# Editing a nanobody against a bacterial head-tail adaptor protein

The target was a bacterial head-tail adaptor protein: MEPDFLALMPHTVTVEPLTGRDDYGRPTYGAAVQYRARVVGKQRLVRAADGAERVSATTVYVAGAPGIGPEDRITLPDGSQPPVLAVSRVPDERGAHHEVVYCG

The starting nanobody, numbered sequentially, was: EVQLVESGGGLVQPGGSLRLSCAASGFTGGILSMAWFRQAPGKEREFVAESMDADNTRYGASVVGRFTMSRDDSKNTVYLQMNSLRAEDTAVYYCAALGLSGSGDLKIYWGQGTLVTVSS

Backbone model:
Amino acid sequence: MEPDFLALMPHTVTVEPLTGRDDYGRPTYGAAVQYRARVVGKQRLVRAADGAERVSATTVYVAGAPGIGPEDRITLPDGSQPPVLAVSRVPDERGAHHEVVYCG
Amino acid sequence: EVQLVESGGGLVQPGGSLRLSCAASGFTGGILSMAWFRQAPGKEREFVAESMDADNTRYGASVVGRFTMSRDDSKNTVYLQMNSLRAEDTAVYYCAALGLSGSGDLKIYWGQGTLVTVSS
């Protein structure tokens, strides 16, 4: 990841990948991983994975392309854990460059 | 067309001051922040300062306390006031904008750079 891009990622987010569901249907999560990110509180209309349009209140730009999924749990710097509505992966000439995580 | 135009570079003596300007235009997807970077001869480009909004500014460790970044939103312009300049501040100073492309992707846009030389 280029140093100039990372220099403009002032936040850290924590992501816990979904690993399954327990006997009551509650999600289970794997080990937490921290990523350099930029958290922006702007409302946007996004198309979620089920095709529905939803309003995203927070957009998280994550350095690299770690493969964040819509059922993963993301914790923002303020401690909130909004649902992940959609994820876009942005490539460059070297492959994956960053991910855009749209949160509710 | 996205443009960032720096000005204000020049030759200055150690201990002196200089003010850089950067005017931004052509951003249709919005600007998330404006920043200054610098690159000394033979070195990697380094972060200098970022204005994330009018009241939220941060600085690199090598310049904190000596440099002050400000903005004039009516002119779409940011400034870097450089005080107590040292020979080690000699570099090409680049204006940068963290903006959104037409597709909503995050991108850094760069100016052409302005040379600052600190020498007796």

Every structure and binding outcome here is a prediction from a modelled interface, not a measurement.

## The CDR1 and CDR3 loops

The first mutant combined Leu32Phe in CDR1 with Leu100His in CDR3, replacing leucines that rested on target Val40 and Tyr61, respectively. Predicted binding was reduced. Phe32 reached both target residues and His100 hydrogen-bonded to Tyr61, so the contacts did not explain the decline.

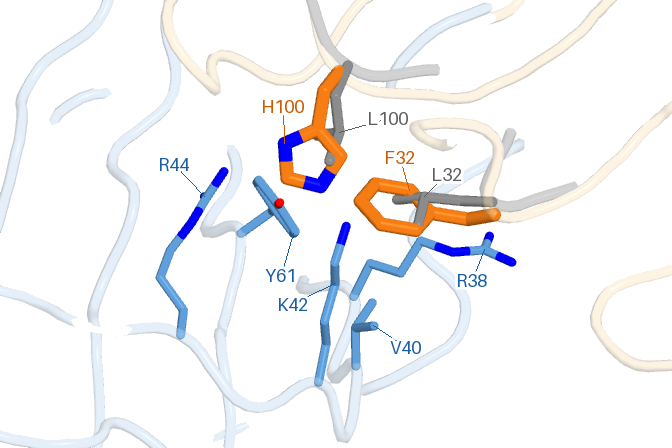
Leu32Phe and Leu100His near target Val40 and Tyr61, with old side chains gray, new ones orange and target residues blue. Only one of the repeated predictions is pictured each time, with dashes for its possible hydrogen bonds; the discussion ignores those that don't recur across predictions.

Gly29Arg changed a residue with no lasting contact, while Leu106Phe replaced one nestled against target Phe5, Tyr61 and His98. The pair ranked lower. Arg29 grazed target Lys42, and Phe106 gained Met9 but lost both packing and a backbone hydrogen bond with His98. The larger ring may have displaced the loop.

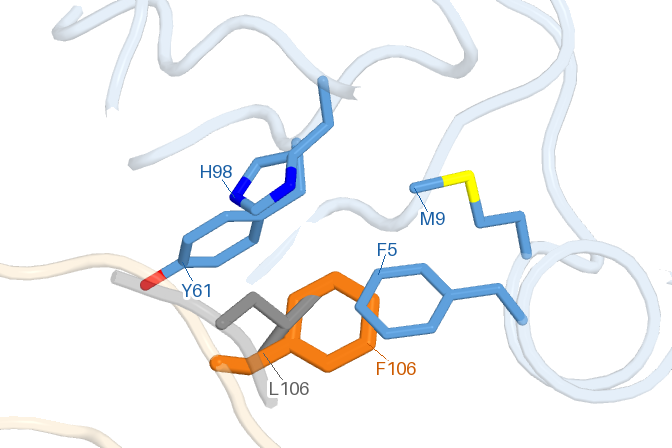
Leu106Phe among target Phe5, Met9, Tyr61 and His98.

Leu32Asn and Gly104Asn put amides where leucine had covered target Val40 and glycine had brushed Tyr61. Predicted binding was essentially unchanged. Asn32 hydrogen-bonded to target Arg38, and Asn104 to Arg44 and Tyr102, but lost packing on Val40 and Tyr61 may have offset those gains. Neither edit was kept.

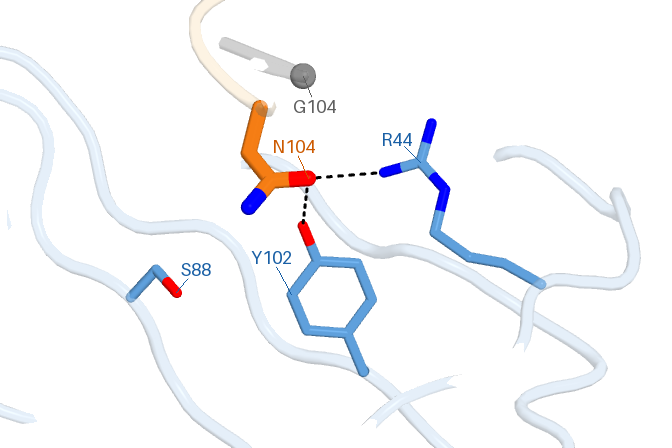
Gly104Asn beside target Arg44, Ser88 and Tyr102.

## Around the target's N-terminal helix

Leu98Glu and Asp105Glu altered CDR3, where leucine had touched target Leu8 and Arg38, and aspartate had touched Val90. The combination was predicted to be strongly deleterious. No reliable binding arrangement emerged. Burying a charge beside target Leu8 could be costly, though the edits were not separated.

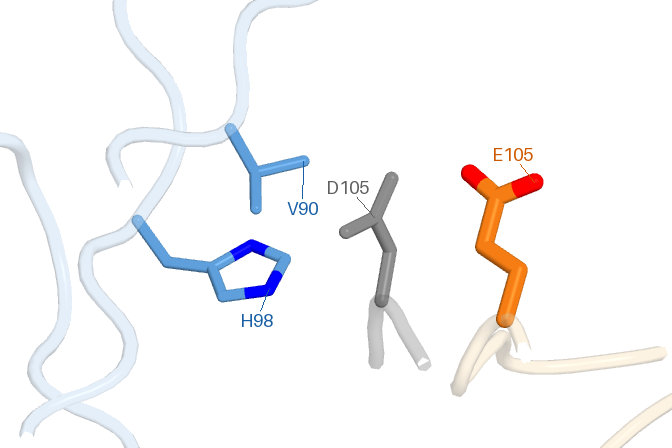
Asp105Glu overlaid on the parent's pose, near target Val90 and His98.

Next came Ser33Lys and Ile108Leu. The serine had skimmed target Arg38, and the isoleucine had lain against Asp4, Phe5 and Leu8 on the helix. This mutant ranked far lower, and its placement was uncertain. Lysine may have been repelled by Arg38, or leucine's different branching may have fitted the helix poorly.

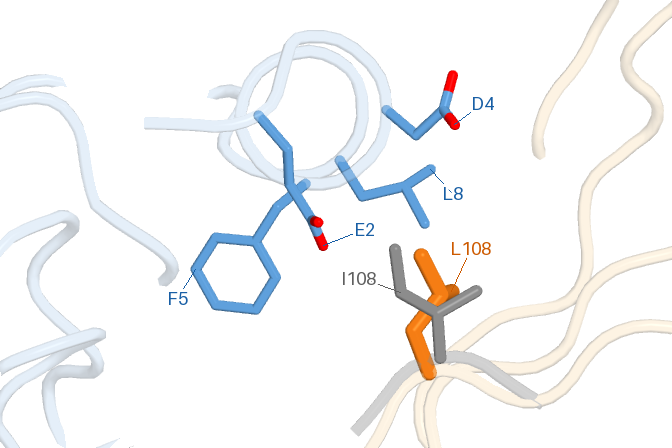
Ile108Leu overlaid on the parent's pose, beside target Asp4, Phe5 and Leu8.

Ile108Tyr changed the same helix contact, together with Arg58Tyr, whose arginine had hydrogen-bonded to the backbone of target Ala7. Predicted binding was sharply reduced. The complex was too uncertain to read, but a lost hydrogen bond or a crowded helix were plausible causes.

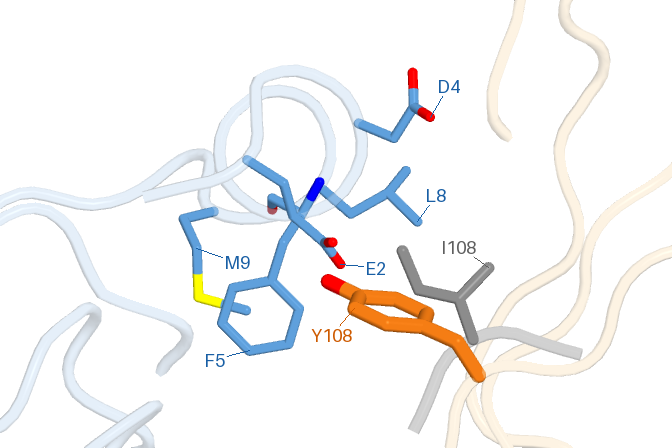
Ile108Tyr overlaid on the parent's pose, near target Asp4, Phe5, Leu8 and Met9.

## The basic strip: Arg38, Lys42 and Arg44

Still on the starting sequence, Gly30Glu and Leu32Asp added two acids to CDR1. The glycine had no steady partner, and the leucine had leaned on target Val40. Predicted binding was improved, and this became the parent sequence. Glu30 formed salt bridges with target Lys42 and Arg44, while Asp32 bridged to Arg38 and Lys42 and still touched Val40. Matching the strip's positive charge probably drove the gain.

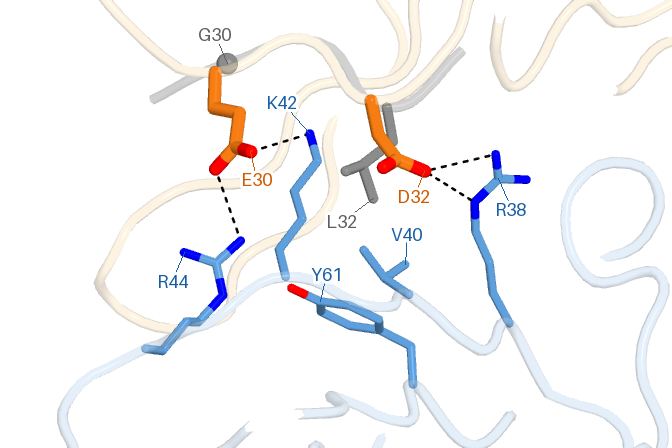
Gly30Glu and Leu32Asp with target Arg38, Val40, Lys42 and Arg44.

In CDR2, Glu50Tyr was paired with Arg58Glu. Glu50 had touched target Leu8 and formed a salt bridge with Arg38, while Arg58 had contacted target Ala7 and Pro10, close to the like-charged Arg38. The pair was expected to hurt badly. No dependable complex was modelled, suggesting that any relief from repulsion could not repay the contacts given up.

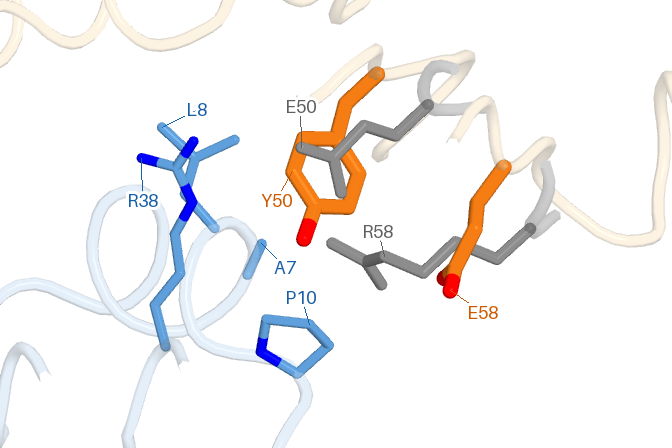
Glu50Tyr and Arg58Glu near target Ala7, Leu8, Pro10 and Arg38.

Gly29Arg then appeared alone, at a position still lacking a stable target contact. It ranked higher and joined the parent sequence. The arginine found no steady partner either, leaving the gain unexplained by contacts. The result cast suspicion on Leu106Phe in the earlier pairing, although the background had changed.

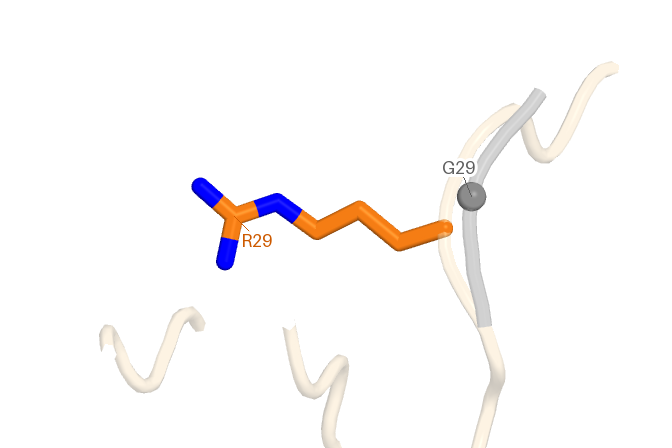
Gly29Arg, with no target residue close enough to draw.

## The loops over the target's strands

Ser101Thr added a methyl group to a CDR3 residue that only grazed target Arg44. It was predicted to be neutral, and the parent sequence stayed. Thr101 made no lasting contact, consistent with a peripheral position.

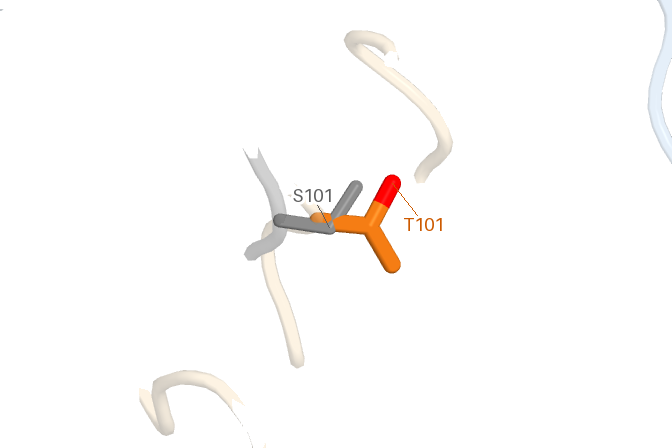
Ser101Thr, with no target residue near enough to show.

Gly104Val added a side chain where the binder had made a backbone hydrogen bond with target His98. Predicted binding was reduced. That bond survived, but binder Glu30 lost its salt bridge to target Lys42. The branched side chain may have nudged the binder's seating.

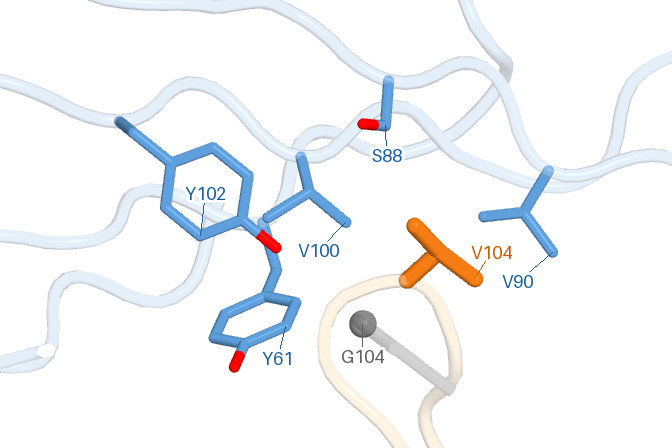
Gly104Val among target Tyr61, Ser88, Val90, Val100 and Tyr102.

Ser33Lys and Asp105Glu came together next. Ser33 now hydrogen-bonded to target Arg38, while Asp105 lightly touched Val90 and His98. The mutant ranked far lower. Glu105 settled against target Val90, and Lys33 lay on Arg38 without the hydrogen bond. Adjacent positive charges would fit both Ser33Lys results, but Asp105Glu had also appeared in an earlier steep decline.

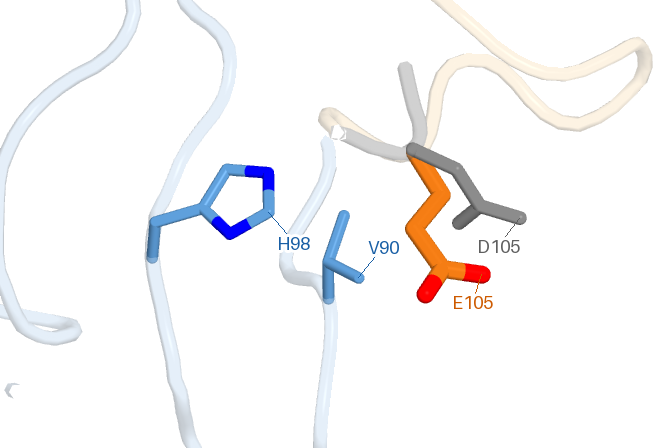
Asp105Glu beside target Val90 and His98.

Leu100Trp enlarged a binder residue that sat on target Val40 and Tyr61. This was predicted to be highly deleterious. Tryptophan contacted target Arg44 instead, and binder Gly104 lost its backbone bond to His98. The ring was probably too large for the leucine's site.

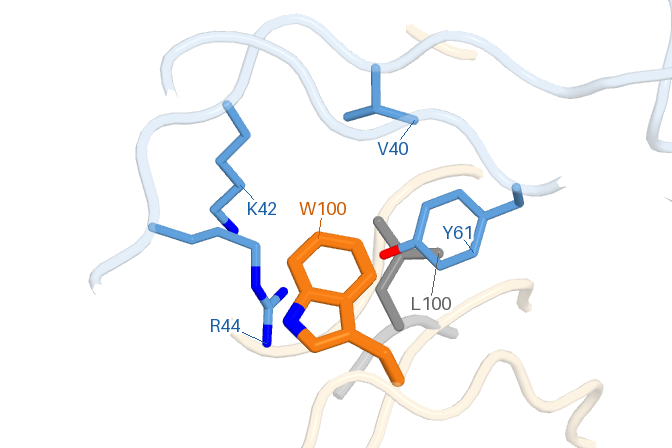
Leu100Trp near target Val40, Lys42, Arg44 and Tyr61.

Asp32Leu restored the original residue in place of an aspartate that paired with target Arg38 and touched Val40. Predicted binding was greatly reduced. Leucine made only glancing contact with either, and binder Ser33 lost its hydrogen bond to Arg38. This single edit isolated the value of Asp32, which likely helped hold CDR1 against that arginine.

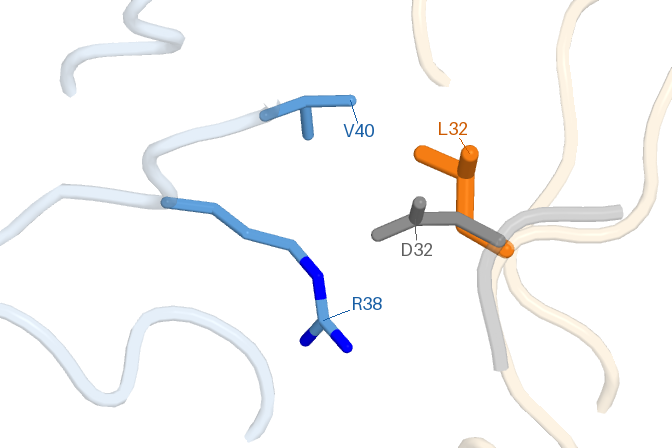
Asp32Leu beside target Arg38 and Val40.

Gly104Ser and Asp105Thr replaced the glycine bonded to target His98 and the aspartate skimming Val90 and His98. Together they were expected to hurt. Thr105 rested on target Val90, but Ser104 lost the backbone bond, and binder Glu30 parted from target Lys42. As with valine at 104, a local change may have shifted the wider fit.

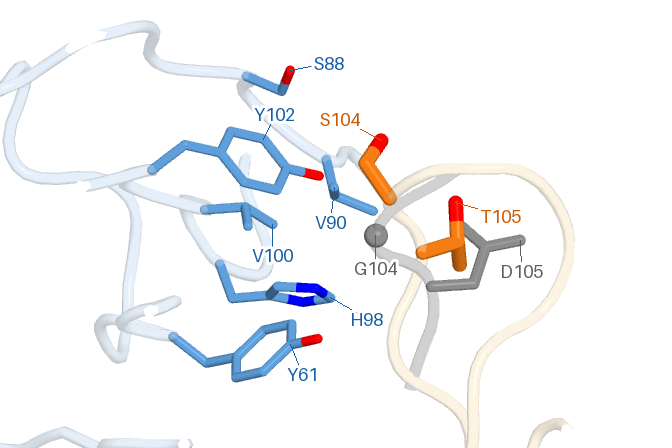
Gly104Ser and Asp105Thr near target Tyr61, Val90, His98 and Tyr102.

Ser101Thr returned alongside Asp105Gly. The serine had faint contact with target Arg44, and the aspartate with Val90 and His98. Predicted binding was improved, and both edits were kept. Thr101 had no steady partner, and Gly105 brushed target Tyr61, Val90, His98 and Val100. Binder Leu106 took over the His98 backbone bond from Gly104, while Phe47 and Met52 gained packing on target Leu8 and Arg38, respectively, and binder Leu100 lost its own. Since Ser101Thr alone was neutral, glycine probably supplied the benefit, perhaps by letting the loop resettle.

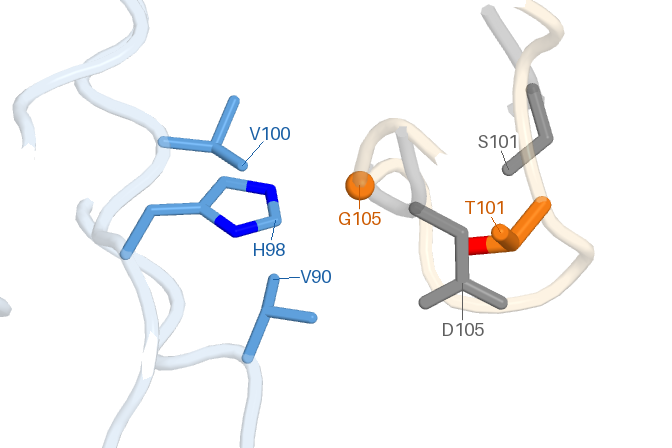
Asp105Gly and Ser101Thr, with target Val90, His98 and Val100.

## The whole interface

That mutant was the best overall and ranked far higher than the start, with a confidently predicted interface. It carried Gly29Arg, Gly30Glu, Leu32Asp, Ser101Thr and Asp105Gly.

Its sequence was: EVQLVESGGGLVQPGGSLRLSCAASGFTREIDSMAWFRQAPGKEREFVAESMDADNTRYGASVVGRFTMSRDDSKNTVYLQMNSLRAEDTAVYYCAALGLTGSGGLKIYWGQGTLVTVSS

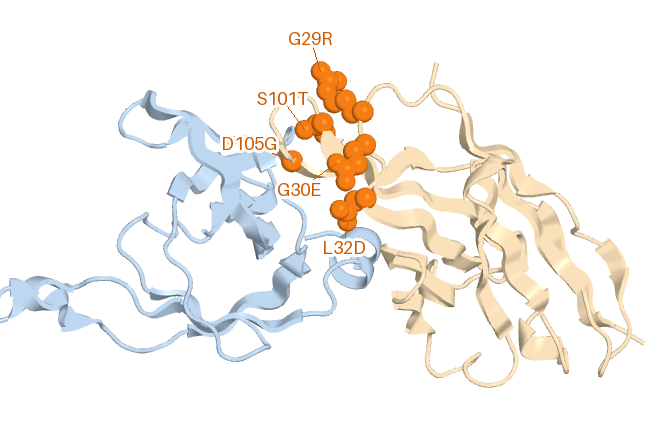
The final complex, with the target pale blue, the binder pale orange and side chains differing from the start as orange spheres.

The predictions favored acids facing the target's basic strip: binder Glu30 for Lys42 and Arg44, and Asp32 and Glu50 for Arg38, supported by a hydrogen bond from the small Ser33. Asp32 had the most direct evidence.

Against the target's helix, they favored retaining the binder's hydrophobic Phe37, Phe47, Leu98, Leu106, Ile108 and Trp110, with Arg45 pairing with target Asp4 and Arg58 bonding to the Ala7 backbone. These positions were edited only in pairs or not at all, so their individual needs remained uncertain.

In CDR3, they favored leucine over tryptophan at 100 and glycines at 104 and 105, although Asn104 was tolerated in one pairing. They argued against valine at 104 and a return to leucine at 32. Less directly, they discouraged lysine beside target Arg38, and added charge or bulk against the helix.